# Tuning a minibinder against an NlpC/P60 family protein

The target was an NlpC/P60 family protein from Microbacteriaceae, possibly a single domain of it, and the starting design was an 82-residue minibinder. All structures and binding outcomes here are computational predictions, and none has been measured.

Target sequence: MALQLFSTDRPAARAAIVATALSYLGTPYVLGGASHSGIDCSGLTMVAYAAAGVSLAHYVPTQDAAGTPISAAAARPGDLVVFDDEDHVGIYMGNGQVLHAPTEGRDVELDSLSTWSGIAYHFTRLI

Starting binder sequence: SLEDEAEAAVRERLSDLVGYELRITLTIVNLGNNRYYVIAEVLVIPESSDDPDDRQLQAYFYMDTDGVLTFLGEEKDDSAQQ

Computed backbone of the complex, before any changes:
């Protein structure tokens, strides 16, 4: 078992992103939303990253372009999961799980990437 | 308690860090249906007085309905790529 030690000159920004994103669990999907009264997929990533001082556009292609491609093996909680030609985005939570605002009529949920079989996705690291 | 179980699991996971004091702060998020997401912030302090520097790590866990913690990853320090 090995957990790597982190330098103190890099504060716990990733933990803040993950914890903030989780505070939106159960928030109803609202296109264009970015609040606890309603939120969309890129709104969730935007508000989560704001907790670490990272300002993201409310638009998936711009969020994806702002980061670095990361292999599935290197992905860590907090990285973006970008689906199907930048049509959708969520926050990777580790162990094949993604937190996302799925679509109208549903709420922010923790989902397994295995349920996305047949749908292309990739990981993008912003910090 | 859940907090005690989570702390014990973190300490077991980190049992290879011999010679260090671990100070653990937990954030536990209720996911419903007796499932939890656990974020552990661990301050790793050498027990030797010759090394006053503290180190931090962050570890992510998921606790399922059976109370089993699954390690999800640790945060890497991008500045440590130096």
């Amino acid at each position: 078992m090995a957990l790597q030690l982190f330098s103190t000159d890099r504060p716990a920004a990733r933990a803040a992103i993950v914890a903030t994103a989780l505070s939106y669990l159960g928030t109803p999907y609202v296109l264009g939303g970015a609040s606890h009264s309603g939120i969309d997929c890129s709104g969730l990533t935007m508000v989560a990253y704001a907790a670490a001082g990272v300002s993201l556009a409310h638009y998936v292609p711009t969020q994806d372009a702002a980061g670095t491609p990361i292999s599935a093996a290197a992905a860590r909680p907090g990285d973006l999961v970008v689906f199907d030609d930048e049509d959708h985005v969520g926050i990777y939570m580790g162990n094949g799980q993604v937190l996302h605002a799925p679509t109208e009529g549903r709420d922010v949920e923790l989902d397994s990437l295995s349920t996305w079989s047949g749908i292309a996705y990739h990981f993008t690291r912003l910090i | 308690s859940l907090e005690d179980e989570a702390e014990a699991a973190v300490r077991e996971r980190l049992s290879d860090l011999v010679g260090y004091e671990l100070r653990i702060t937990l954030t536990i998020v209720n996911l419903g249906n007796n499932r939890y997401y656990v974020i552990a912030e661990v301050l790793v302090i050498p027990e030797s007085s010759d090394d006053p520097d503290d180190r931090q790590l962050q570890a992510y866990f998921y606790m399922d309905t059976d109370g089993v913690l699954t390690f999800l990853g640790e945060e890497k320090d991008d500045s440590a790529q130096q």

The binder began with its β-sheet against a target helix. Binder V29, Y37, I39, Q58 and Y60 covered the helix from A12 to L22, while binder L72 lay beside target G94 and N95. The target's N-terminal segment, L3 through S7, ran alongside the binder's third and fourth strands, with a backbone hydrogen bond between target F6 and binder Q56.

Each candidate carried mutations in the binder and was compared with the parent sequence, the best design up to that point.

## The sheet face and the target's N-terminal segment

The first candidate was R13V/Y37H. R13 only grazed target L3, whereas Y37 rested against target V18, L22 and M93 and hydrogen-bonded to the M93 backbone. The pair scored below the parent sequence and could not be placed reliably on the target. Histidine is shorter and more polar than tyrosine, so it may have served this hydrophobic patch poorly.

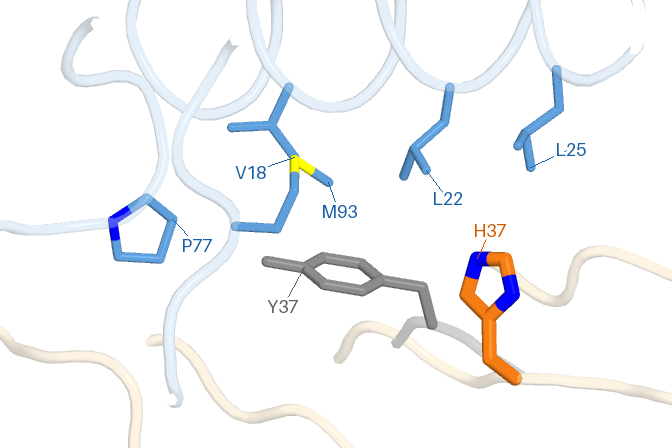
Y37H overlaid on the parent's pose near target V18, L22 and M93, with the old side chain gray, the new one orange and target residues blue. These views use one predicted model apiece and draw its polar contacts as dashes; some don't hold up in repeat predictions, and the text doesn't count them.

D54Q/L57I changed a loop aspartate that brushed target T8 and a strand leucine that touched target L3 and F6. Predicted binding was essentially unchanged. Neither new residue held a steady contact, the pose shifted, and binder D77 let go of target F6 and S7. Those N-terminal contacts may have been worth little.

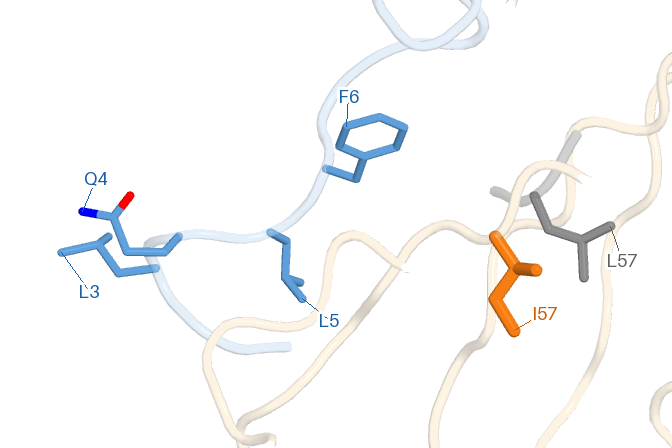
L57I beside target L3, Q4, L5 and F6.

In Q58R/E75F, the original glutamine lay against target A12 and A15, and the glutamate against target F6 and R14. The mutations were predicted to destabilize the complex, and no dependable binding mode emerged. Removing a negative charge beside an arginine is one plausible cause.

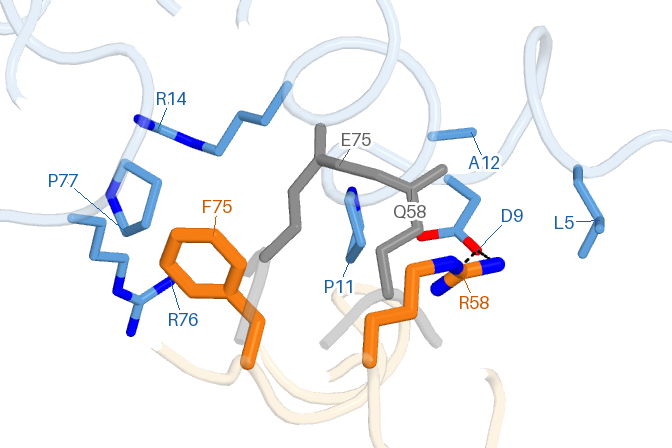
E75F and Q58R with target P11, A12, R14 and R76.

R13Y/L57E revisited R13, at the fringe of target L3, and L57, on target L3 and F6. It scored level with the parent sequence. Neither replacement engaged the target steadily, and in the shifted pose binder I39 lost target V18 while binder D77 lost F6 and its hydrogen bond to S7. Tolerance of even a charge suggested that the leucine's hydrophobic contacts were dispensable here.

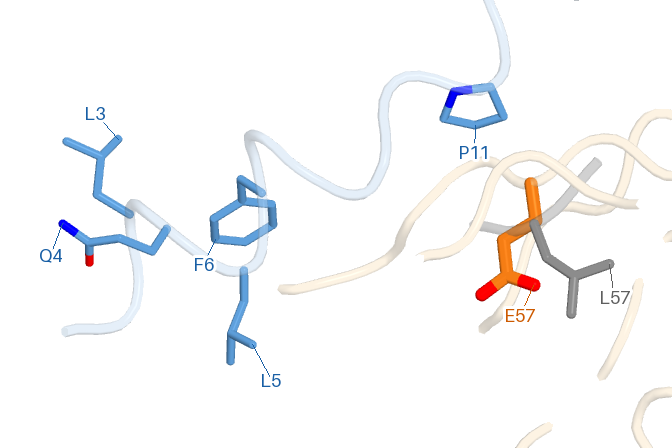
L57E near target L3, L5, F6 and P11.

## The central strands and the adjoining loop

Next came I39G/L72I. I39 covered target V18 and A19, and L72 adjoined target G94 and N95. This combination was computed to be unfavorable, with an uncertain pose. Glycine offers no side chain to bury and tends to loosen β-strands, though the isoleucine may also have contributed.

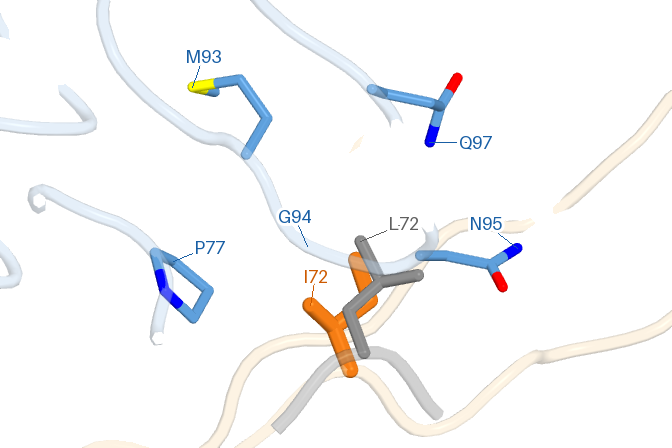
L72I overlaid on the parent's pose near target M93, G94 and N95.

Y37N/F71M replaced the tyrosine on target V18, L22 and M93, along with a phenylalanine touching target L3. Binding was predicted to weaken, and the binder's position was left unresolved. A small, polar asparagine probably could not cover what the ring had covered.

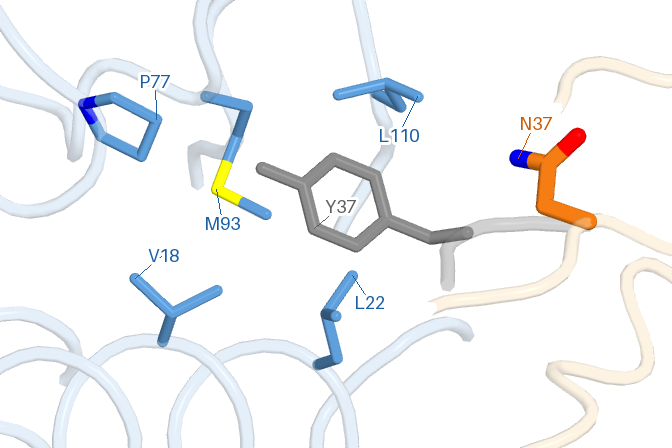
Y37N overlaid on the parent's pose near target V18, L22 and M93.

Y37D/Q58W altered the same tyrosine and the glutamine over target A12 and A15. The candidate scored below the parent sequence and yielded no trustworthy pose. Burying aspartate among hydrophobic residues is generally costly, and tryptophan could have crowded the helix.

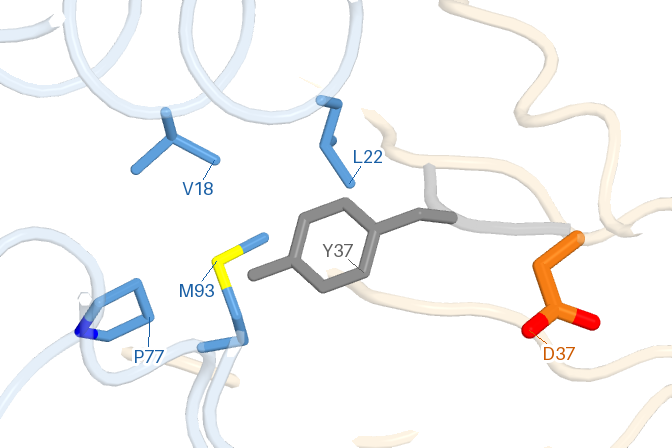
Y37D overlaid on the parent's pose near target V18, L22, P77 and M93.

L72K/D77L exchanged the leucine beside target G94 and N95 and the aspartate that touched target F6 and S7, hydrogen-bonding to the S7 backbone. The pair was predicted to destabilize the complex, and its placement was unclear. Since D77 contacts had already been lost without penalty, the charge at position 72 was a reasonable suspect.

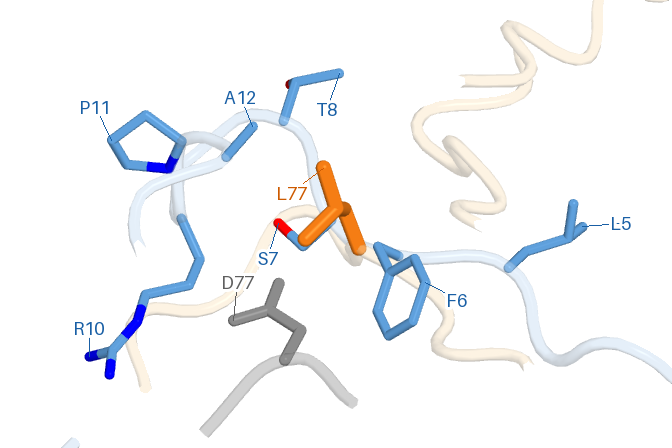
D77L overlaid on the parent's pose near target F6, S7 and T8.

R13K/Q58R changed the arginine skimming target L3 and the glutamine against target A12 and A15. The computed effect was neutral. The binder adopted a different pose in which neither new residue made a lasting contact, so the contacts did not explain the tie. The starting design remained the parent sequence.

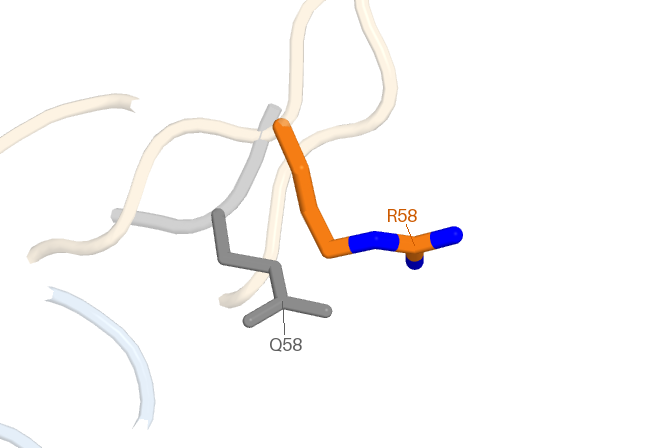
Q58R, with the old binder overlaid on the new pose and no target residue near enough to draw.

## Along the target helix

In E41I/L72Y, the glutamate had only lightly touched target A12 and A15, and the leucine had met target G94 and N95. This candidate scored far above the parent sequence and replaced it. I41 settled against target A15, while Y72 reached target P77 and M93 as well as G94 and N95.

The pose shifted too. Binder I39 gained target A15, L57 traded target L3 for A12, A59 met target P11, and Y60 gave up A15. Isoleucine probably suited the alanine-rich helix better than a charge did, and tyrosine offered a broader surface, but their contributions could not be separated.

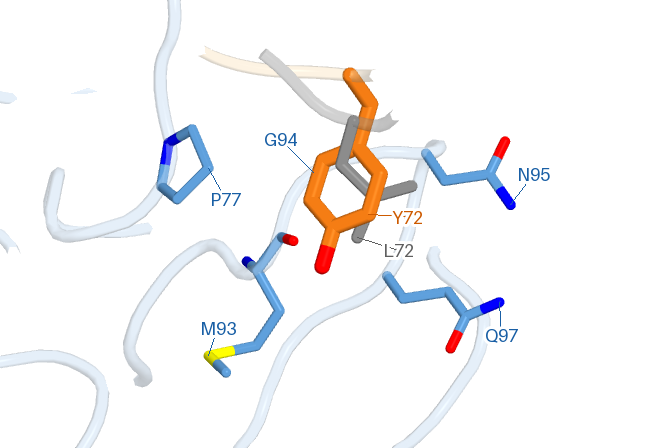
L72Y with target P77, M93, G94, N95 and Q97.

On this new background, V29A/Q58R changed a valine against target L22 and a glutamine that now just grazed target P11. It was predicted to weaken binding greatly. A29 still touched L22, but the pose was different and R58 had no steady partner. The smaller alanine may have supported the hydrophobic patch less well.

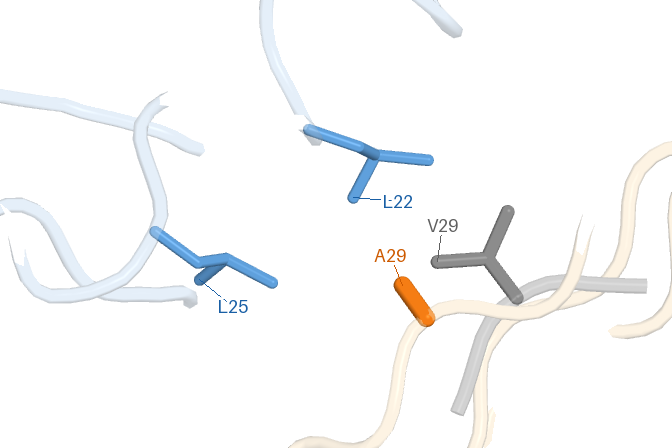
V29A beside target L22 and L25.

I39V/K76E involved the isoleucine spanning target A15, V18 and A19 and a lysine at the margin of target R10 and P11. The result was computed to be strongly unfavorable. V39 retained only A15, and E76 made no stable contact. As the pose moved, binder L57 lost target A12, and binder E75 lost target P11 and its salt bridge to R10. Valine may have been too short to span the helix face, although K76E could also have been responsible.

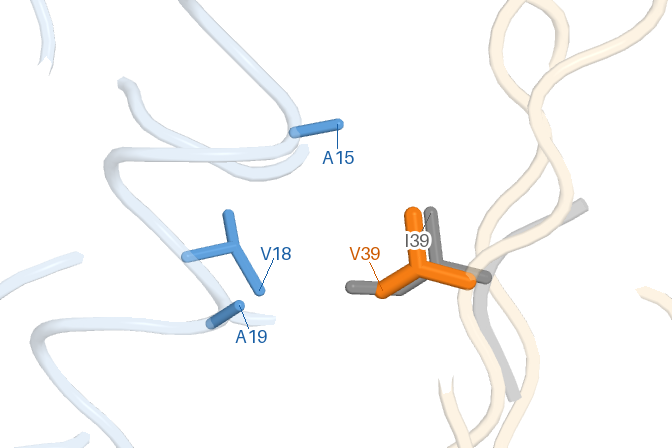
I39V against target A15, V18 and A19.

Q58R/V68E mutated the glutamine near target P11 and a valine with no regular target contact. The pair was predicted to strengthen binding and became the parent sequence. R58 still only brushed P11, and E68 stayed off the target. Binder Y72 gained target Q97, while binder L31, L57 and M63 lost target L110, A12 and Q97, respectively. These contacts did not readily explain the gain. The result did suggest that V29A, more than Q58R, had caused that earlier pair's decline.

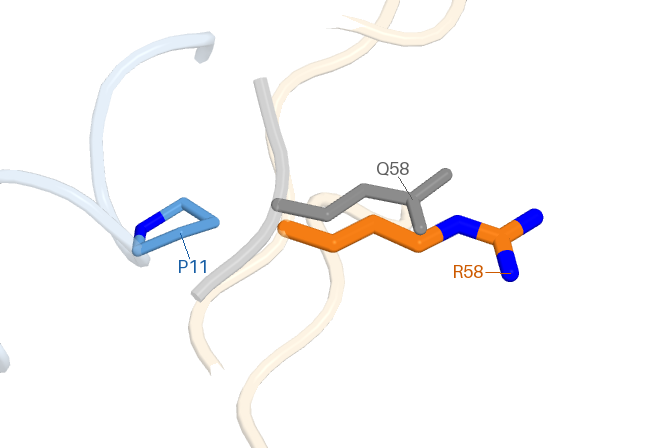
Q58R near target P11.

## The edges of the sheet and its aromatic residues

L31V/E75Y replaced a leucine on target L25 and a glutamate that lay against target R10, P11 and R14, forming salt bridges with R10, R14 and R76. It scored far below the parent sequence. Both new residues lacked steady contacts, the pose shifted, and binder F61 lost target R14. Tyrosine cannot balance a cluster of arginines, which was a likely cause, though shortening L31 may have added to it.

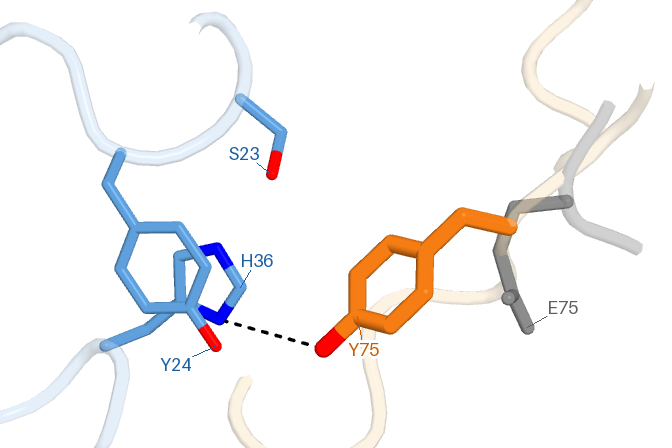
E75Y, with the old binder overlaid on the new pose, near target S23, Y24 and H36.

Y72F/K76E changed the tyrosine against target G94, N95 and Q97 and the lysine skirting target R10 and P11. The complex was predicted to be much less stable. In a different pose, F72 met target A15 and P77, and E76 found no consistent partner. The tyrosine hydroxyl may have suited its polar neighbors, but K76E had now accompanied a steep decline with each of its partners.

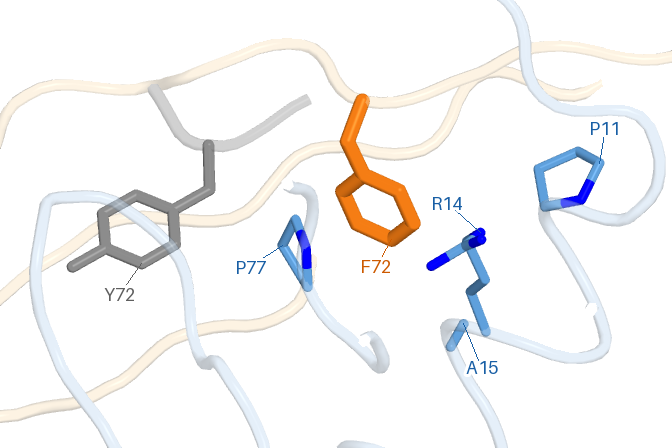
Y72F, with the old binder overlaid on the new pose, near target P11, R14, A15 and P77.

Y37F/F71H removed the hydroxyl from the tyrosine on target V18, L22 and M93 and changed a phenylalanine that no longer contacted the target steadily. Binding was predicted to weaken sharply, and no reliable pose remained. Phenylalanine keeps the ring but cannot hydrogen-bond to the M93 backbone through its side chain, which may have mattered. An indirect effect of H71 could not be excluded.

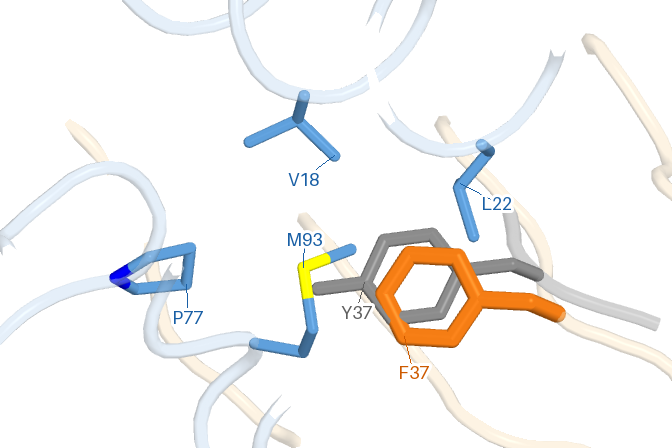
Y37F with target V18, L22, P77 and M93.

## What the target asks of a binder

The best design carried E41I/Q58R/V68E/L72Y. It scored far above the starting design, with a confidently predicted interface.

Final binder sequence: SLEDEAEAAVRERLSDLVGYELRITLTIVNLGNNRYYVIAIVLVIPESSDDPDDRQLRAYFYMDTDGELTFYGEEKDDSAQQ

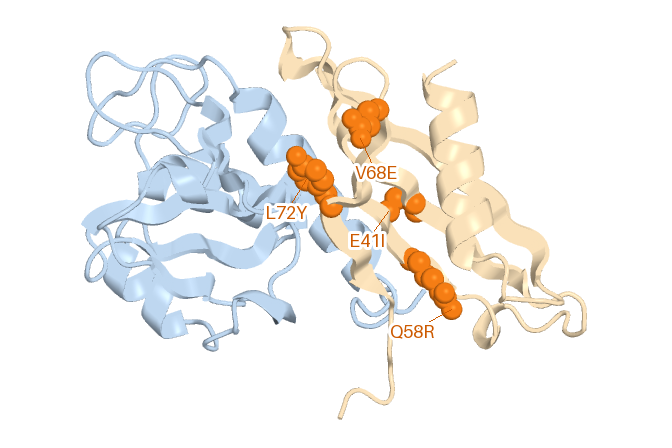
The final complex, with the target pale blue, the binder pale orange and side chains differing from the start shown as orange spheres.

The predictions favored a hydrophobic sheet face against the target helix. Binder I39, I41 and F61 together covered target A15, V18 and A19, with binder V29 and L31 on target L22 and L25, and binder L57 and A59 on target P11. Tyrosines were preferred at binder position 37, bridging target V18, L22 and M93 with a hydrogen bond to the M93 backbone, and at position 72, beside target G94, N95 and Q97. An acidic side chain at binder position 75 complemented target R10, R14 and R76. Contacts with the target's N-terminal L3 to S7 appeared dispensable.

Because mutations came in pairs, these preferences remain inferences. The predictions argued against replacing Y37 or Y72, shrinking V29, L31 or I39, removing the charge of E75, or introducing K76E.